# Substitutions in an antibody Fv against a Methanocella protein

The target was a dinitrogenase iron-molybdenum cofactor biosynthesis domain-containing protein from Methanocella, possibly a single domain of it.

Target sequence: MKIGVPIVAPNGMASEVNDHFGMSEYFAILDVEGDSVKGLEVIRDSPSLKEHKTPAQLLAEHGVEVVLAGGIGPHMIEELLDRGIKIFRGAAGTVEQAFEDYKAGMLSRAKSI

Starting Fv: VH: DVQLQESGPGLVKPSQSLSLTCSVTGYSITSGYYWSWIRQFPGNKLEWMGYISYYGRILFNPSLKSRFSITRDTSKNQFFLKLNSVTTEDTATYYCTRFDIDYDYFDFWGQGTSVTVSS VL: DIQLTQTTSSLSASLGDRVTISCRASQDIDKYLNWYQQKPDGTVKLLIYYGKNLQSGVPSRFTASGSGRDYSLAISNLEQEDIATYFCQQSSSLPLTFGGGTKLEIK

Predicted starting complex, target first:
């Protein structure tokens, strides 16, 4: 299973969660088996790119199934849901902390309006 | 440079339908962004009416219910507003806008077109 | 729906002054708040996004702050071109909503 997390800057599992999903330049993609992270990839998204490609498009292209987000706008939520990506809100601190909070059921699942 | 321009009738009779066109230049409406209608009532109140996404998904302000529809002609790079069963309360300046879902803002606005609903 | 309240509907100030325009949301919007300028001719321009970020091409005399429910826009060294109506707008939840506007006049 692949989990996407918006991050401020690359720093492995210690990367800080970016509190604005759509403005995030970087995303960590966790390759998760059971309760363990087996790998971490960082992808870059720049809103200044000439071709407009949303974070939802990028994450879907990388096979992401779940997103852990701090703050996220309603229309970005809908774009992710349209692509079959589940969204959990309330992620904070590091990627490691966000993953632990996800496993513990501490994050809120986002739903379609 | 991206430009949006509204066009359509300035006067519509009550109970008829209002139809407006937004013509977009400098960016293809199928390449990205959400394409939106906003109206401004007398007294300055702004209301977001709805949008159509670059891939054709539509969402409306619930306040407009079944009266509002939005369509597009991708070959002409245009999108359209239709508002049915208008009343004098629909008198407003209508803007077409581009909404950036990454940044969550309206970055380009048309000049606005005044529509009066009157007998 | 999230209501945005701009309690001041009209301001009058002098060239070179500093003014502050307030916007209060009916619930926490987590900095998903933008500011727009509407000139007297009806032209609308984005000034500030996500609570405090200055849009490209906007003069640095425009600043903004806020969090939770309370947000403000400040304009320093007022110029004649700042005659406009200023609107806040939230993108935290649908439907997207606007404040009632604050009209700025230069006396």
């Amino acid at each position: 299973m692949k989990i996407g997390v918006p991050i401020v800057a690359p720093n492995g599992m210690a990367s800080e969660v970016n509190d604005h999903f759509g403005m995030s330049e970087y995303f960590a993609i966790l390759d998760v088996e059971g309760d363990s992270v087996k790998g971490l990839e960082v992808i870059r998204d720049s809103p200044s790119l000439k071709e407009h490609k949303t974070p939802a498009q990028l994450l879907a292209e990388h096979g992401v199934e779940v997103v852990l987000a701090g703050g996220i706008g309603p229309h970005m939520i809908e774009e992710l849901l349209d692509r079959g990506i589940k969204i959990f809100r309330g992620a904070a601190g590091t990627v490691e902390q966000a993953f632990e909070d996800y496993k513990a059921g501490m994050l809120s699942r986002a739903k379609s309006i | 440079d991206v430009q949006l321009q509204e066009s359509g009738p300035g006067l519509v009779k009550p109970s008829q339908s209002l139809s407006l066109t937004c013509s977009v230049t400098g960016y293809s409406i199928t390449s990205g962004y959400y394409w939106s209608w906003i109206r401004q009532f007398p007294g300055n109140k702004l209301e977001w009416m709805g949008y159509i996404s670059y891939y054709g998904r539509i969402l409306f302000n619930p306040s407009l219910k079944s009266r509002f529809s939005i369509t597009r002609d991708t070959s002409k790079n245009q999108f359209f507003l239709k508002l049915n069963s208008v009343t004098t309360e629909d008198t407003a300046t209508y803007y077409c806008t581009r909404f950036d879902i990454d940044y969550d803002y309206f970055d380009f606005w048309g000049q606005g077109t005044s529509v009066t609903v009157s007998s | 729906d999230i209501q945005l309240t701009q309690t001041t509907s009209s301001l009058s100030a002098s060239l070179g002054d500093r003014v502050t325009i307030s916007c209060r949301a009916s619930q926490d919007i987590d900095k998903y708040l933008n500011w727009y300028q509407q000139k007297p001719d009806g032209t609308v321009k984005l000034l500030i996004y996500y609570g405090k970020n200055l849009q490209s091409g906007v003069p640095s005399r425009f600043t903004a702050s806020g969090s939770g429910r309370d947000y403000s826009l400040a304009i320093s060294n007022l110029e004649q071109e700042d005659i406009a109506t200023y609107f806040c707008q939230q993108s935290s939840s649908l439907p997207l909503t606007f404040g009632g506007g604050t009209k700025l006049e230069i006396k």

The site spanned target D19–M23, D45, K50–Q57, G71–R83 and I113, a mixture of helices and loops. Numbering is sequential along each chain, not by an antibody scheme. Structures and outcomes all came from computational prediction, not measurement. Each trial was built on and compared with the reference, the best design up to then.

## 1. Light-chain L94Y

L94, in CDR-L3, rested against target P74 and I113. The L94Y change seemed to hurt predicted binding. The variant could not be placed reliably, but this nonpolar patch may suit leucine better than a larger ring with a hydroxyl.

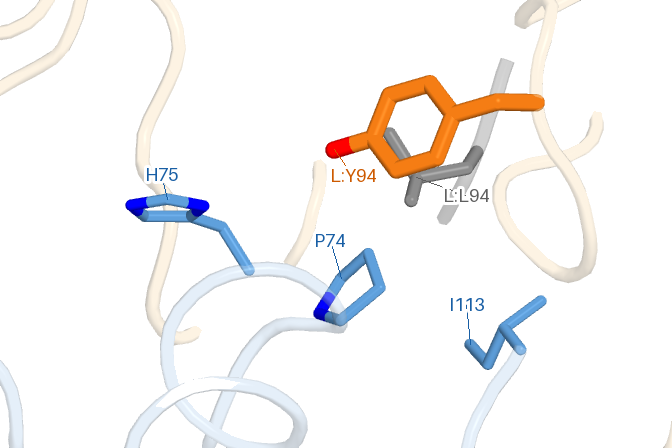
Light-chain L94Y beside target P74, H75 and I113, with the old side chain gray, the new one orange and target residues blue. The close-ups each come from a single predicted structure, whose polar contacts are dashed; the text goes by what most predictions agree on, which may be fewer bonds.

## 2. Light-chain S91R

S91, also in CDR-L3, only grazed target P74. Following S91R, predicted binding was reduced. No dependable binding arrangement emerged; a long, charged side chain may not have had room.

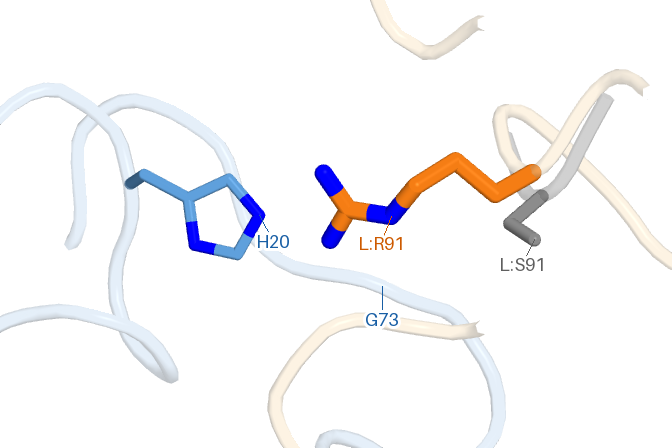
Light-chain S91R laid onto the earlier design's pose, with target H20 and G73.

## 3. Heavy-chain G32R

G32, in CDR-H1, made marginal contact with target H52. G32R was flagged as probably tighter than the reference, and was kept.

The arginine lay along target K50, E51 and T54 and hydrogen-bonded to the K50 backbone. Heavy-chain D102 also gained a salt bridge with target K50. Reaching this stretch apparently outweighed the contacts lost by heavy-chain Y33, Y34 and Y54 with target H52, E79 and Q57, respectively.

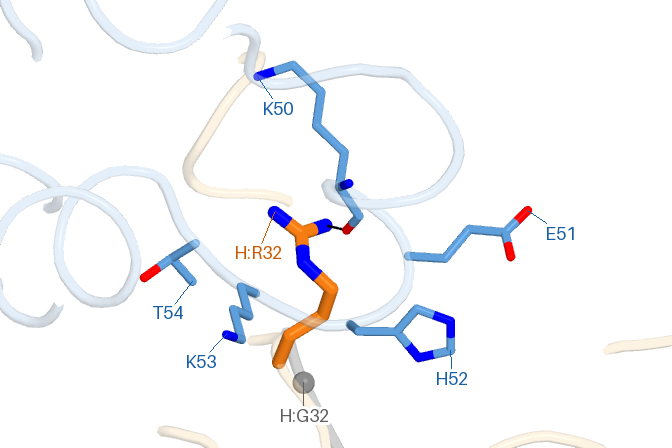
Heavy-chain G32R with target K50, E51, H52, K53 and T54.

## 4. Heavy-chain D102W

D102, in CDR-H3, paired with target K50 and leaned on P55, though it sat near the like charge of D45. The D102W change seemed to hurt modelled binding badly. The pose became uncertain, perhaps because tryptophan both removed the salt bridge and added considerable bulk.

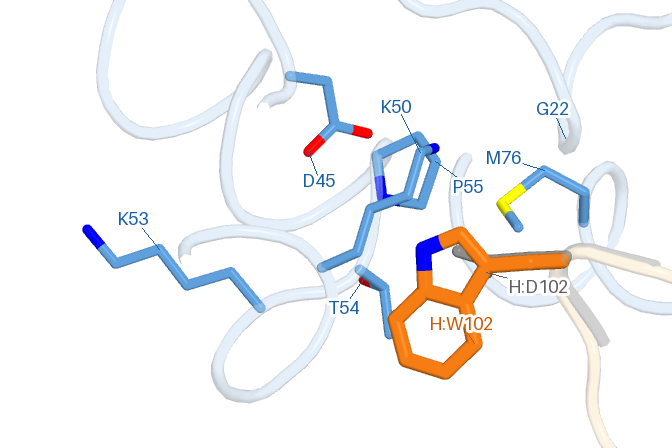
Heavy-chain D102W with target G22, D45, K50, K53, T54, P55 and M76.

## 5. Heavy-chain D102Y

The same aspartate, between target K50 and D45, was replaced by tyrosine. Following D102Y, computed binding was reduced.

The ring contacted target K50, T54 and P55 and hydrogen-bonded to the K53 backbone, while light-chain L96 lost contact with target H75. With both aromatics faring worse, a small acid near K50 seemed preferable to extra packing.

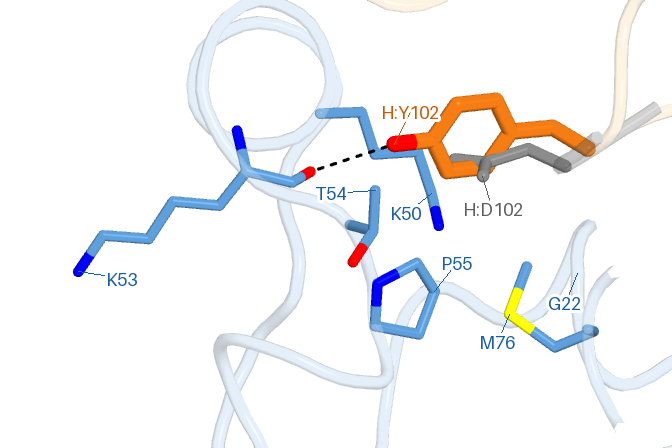
Heavy-chain D102Y with target G22, K50, K53, T54, P55 and M76.

## 6. Light-chain Y32T

Y32, in CDR-L1, sat against target H20 and hydrogen-bonded to the I72 backbone. Y32T came out as probably looser than the reference. Threonine held no lasting contact, presumably being too short to span the gap, and light-chain Y49 lost its contact with target M23.

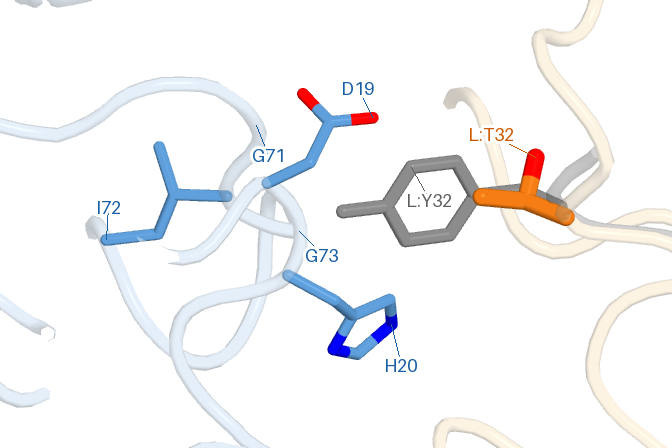
Light-chain Y32T with target D19, H20, G71, I72 and G73.

## 7. Heavy-chain F99L

F99, in CDR-H3, packed against target H75. The F99L change seemed to hurt predicted binding severely. The model could not settle on a placement. Since leucine is also hydrophobic, the flat aromatic face was probably what suited the histidine.

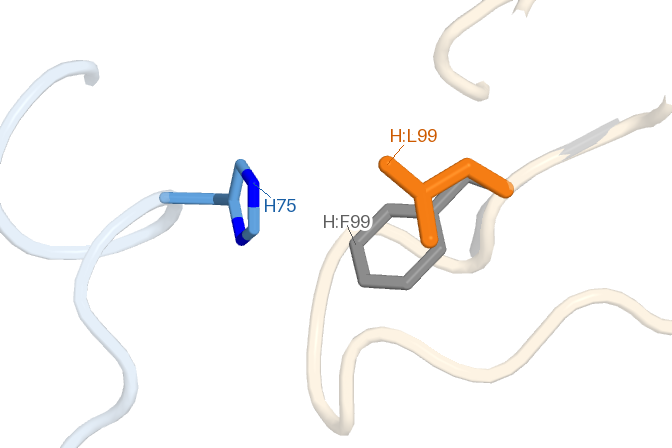
Heavy-chain F99L laid onto the earlier design's pose, with target H75.

## 8. Heavy-chain I101P

I101, in CDR-H3, pressed against target H75, M76 and E79. Following I101P, predicted binding was enhanced, and the variant became the reference.

Proline only brushed those residues, but heavy-chain Y34 gained a hydrogen bond to the target H75 backbone, and heavy-chain R32 reached target K53. A more compact residue may have let its neighbours settle closer.

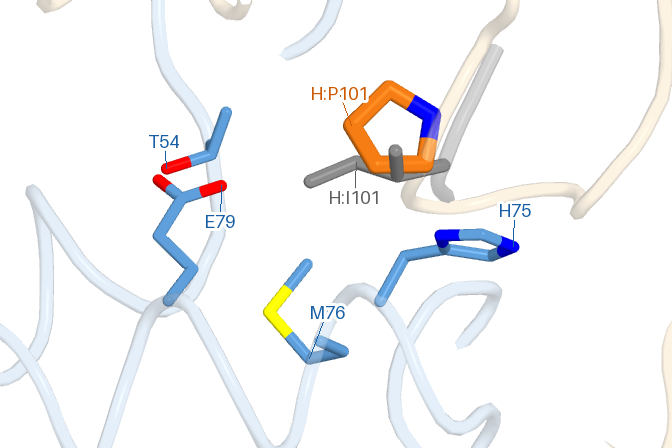
Heavy-chain I101P with target T54, H75, M76 and E79.

## 9. Light-chain S91A

S91 still lay at the fringe of target P74. S91A was probably indistinguishable from the reference in predicted binding, and was not kept. Alanine made the same faint contact. Together with S91R, this suggested that small size mattered more than the hydroxyl.

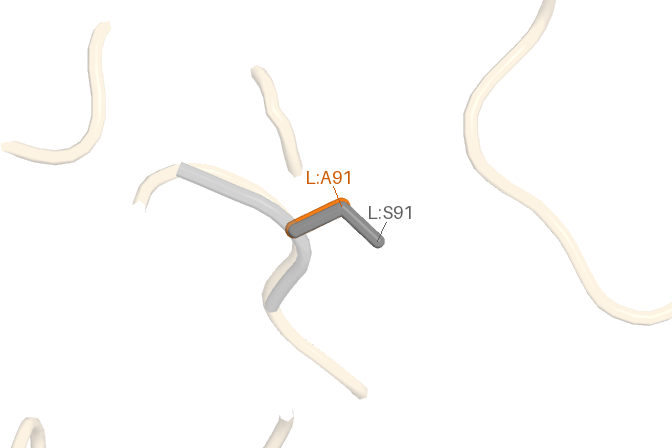
Light-chain S91A, with no target residue close enough to be drawn.

## 10. Heavy-chain Y103D

Y103, in CDR-H3, lay against target M23. The Y103D change seemed to hurt computed binding greatly. No trustworthy complex was obtained; a short, charged group is likely a poor partner for methionine's nonpolar side chain.

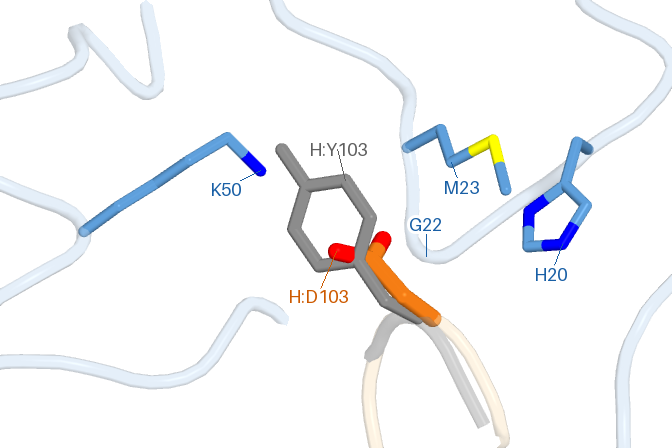
Heavy-chain Y103D with target H20, G22, M23 and K50.

## 11. Heavy-chain R57K

R57, in CDR-H2, formed salt bridges with target E78 and D82 and packed against D82. Following R57K, modelled binding was enhanced, and lysine was carried forward. Both salt bridges survived, as suits a cation facing paired acids, but the contacts did not explain the gain.

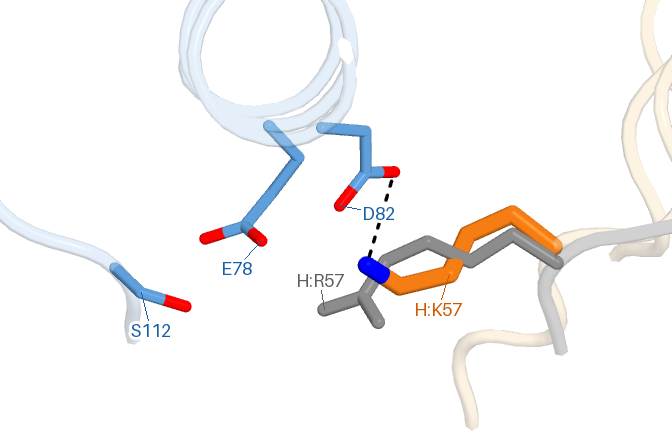
Heavy-chain R57K with target E78, D82 and S112.

## 12. Light-chain K31T

K31, in CDR-L1, had paired with target D19 in the starting design but no longer made a persistent contact. K31T was flagged as probably looser than the reference.

Threonine made no persistent contact either. Heavy-chain R32 shifted its hydrogen bonding from target K50 to H52 and K53, and heavy-chain Y27 lost its bond to the target E51 backbone. The link to these distant changes was unclear.

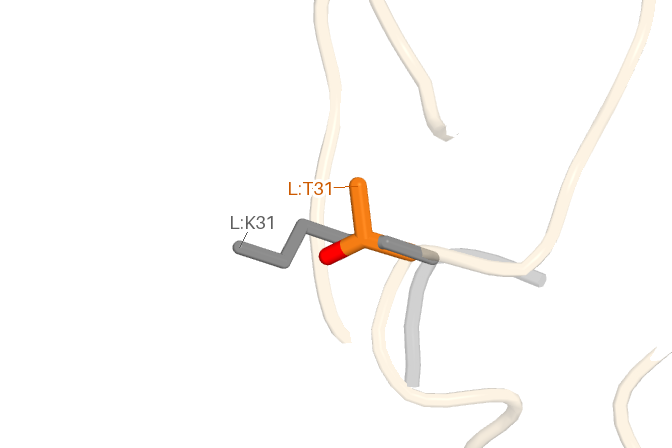
Light-chain K31T, with no target residue near enough to be drawn.

## 13. Heavy-chain L59R

L59, in CDR-H2, skimmed target E78 and I113. The L59R change seemed to do nothing to predicted binding, and was dropped. Arginine gained a salt bridge with target E78, but heavy-chain D104 and light-chain Y32 lost contacts with target H20, possibly cancelling the benefit.

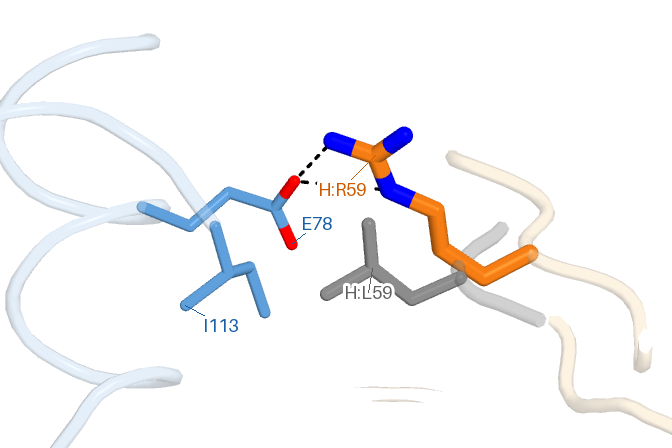
Heavy-chain L59R with target E78 and I113.

## 14. Heavy-chain R32K/Y54M/D102Y

R32 covered target K50–T54. Y54, in CDR-H2, hydrogen-bonded to target T54, E79 and R83 and touched Q57. D102 paired with target K50 and contacted G22 and P55. Following R32K/Y54M/D102Y, predicted binding was sharply reduced.

Lysine formed a salt bridge with target E51 but covered less of that stretch. Methionine, lacking a hydroxyl, kept only a glancing contact with T54. Tyrosine traded the K50 salt bridge for packing and hydrogen bonds to the target backbone. D102Y had already scored as unfavourable alone, but the loss could not be divided among the three.

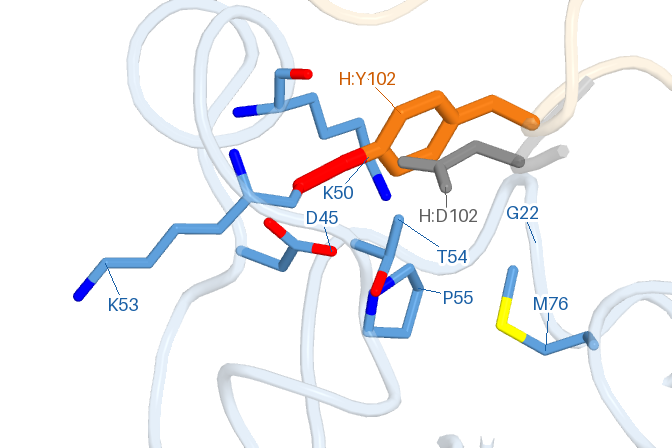
Heavy-chain D102Y with target G22, D45, K50, K53, T54, P55 and M76.

## 15. Heavy-chain S31D/P101A and light-chain S93A

Heavy-chain S31, in CDR-H1, grazed target H52 and Q57, and P101 made a backbone hydrogen bond to target H75. Light-chain S93, in CDR-L3, brushed target P74. The combination came out as probably tighter than the reference, and all three substitutions were kept.

The aspartate hydrogen-bonded to target H52. Heavy-chain A101 lightly touched target H75 and M76, and light-chain A93 stayed at the edge of P74. The new bond may have helped, but no substitution was tested alone.

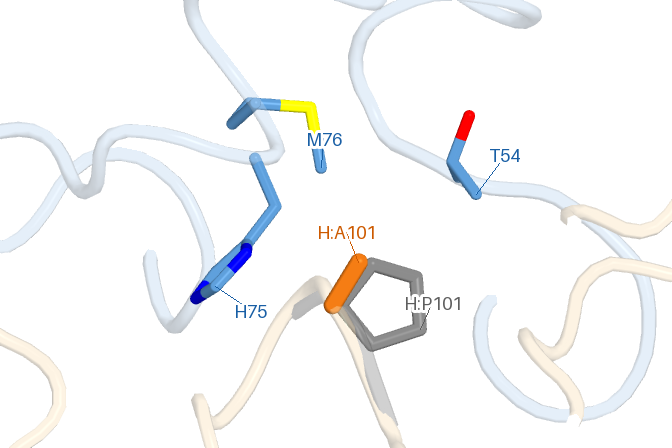
Heavy-chain P101A with target T54, H75 and M76.

## 16. Heavy-chain Y103P

Y103 still rested on target M23. The Y103P change seemed to hurt predicted binding.

Proline kept the M23 contact, but heavy-chain D104 lost its hydrogen bond to target H20, and light-chain L94 left target P74. Retaining a nonpolar contact may explain why the penalty was milder than with aspartate, though neither replacement matched tyrosine.

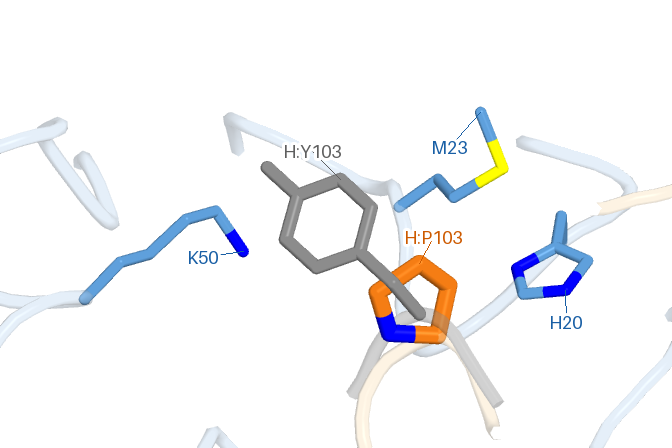
Heavy-chain Y103P with target H20, M23 and K50.

## The final design

The best design came from trial 15. It carried heavy-chain S31D/G32R/R57K/I101A and light-chain S93A. It was predicted to bind far better than the starting Fv, with a confidently modelled interface.

Final Fv: VH: DVQLQESGPGLVKPSQSLSLTCSVTGYSITDRYYWSWIRQFPGNKLEWMGYISYYGKILFNPSLKSRFSITRDTSKNQFFLKLNSVTTEDTATYYCTRFDADYDYFDFWGQGTSVTVSS VL: DIQLTQTTSSLSASLGDRVTISCRASQDIDKYLNWYQQKPDGTVKLLIYYGKNLQSGVPSRFTASGSGRDYSLAISNLEQEDIATYFCQQSSALPLTFGGGTKLEIK

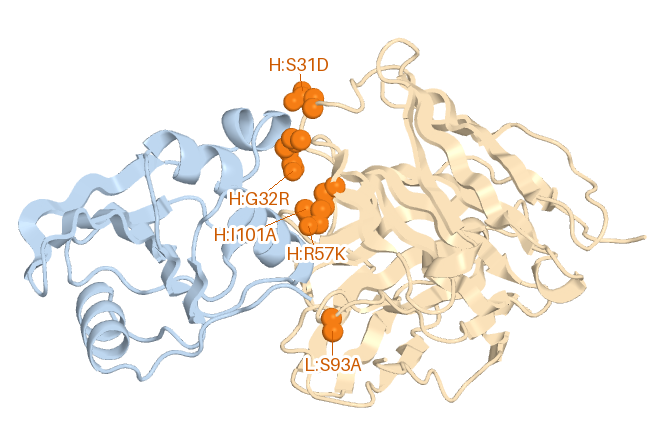
The final complex, target pale blue and binder pale orange, with side chains that differ from the start as orange spheres.

## What this target wants from a binder

The predictions favored aromatics around the target's histidines and methionine: heavy-chain F99 on H75, heavy-chain Y103 on M23 and light-chain Y32 on H20. Light-chain L94 suited the nonpolar P74/I113 patch.

Along target K50–T54, they favored arginine at heavy-chain 32, with aspartate retained at heavy-chain 102, although its K50 salt bridge was absent from the final model. Heavy-chain D31 bonded to target H52, but its own contribution was unresolved. Target E78 and D82 favored lysine over arginine at heavy-chain 57. Heavy-chain Y34, Y54 and Y55 supplied hydrogen bonds across target E79, D82 and R83, though none was substituted alone.

Compact residues suited heavy-chain 101 and light-chain 91. The predictions argued against large aromatics at heavy-chain 102, arginine at light-chain 91, tyrosine at light-chain 94, threonine at light-chain 31 and, most strongly, losing the ring at heavy-chain 99, placing tryptophan at 102 or setting an acid against target M23.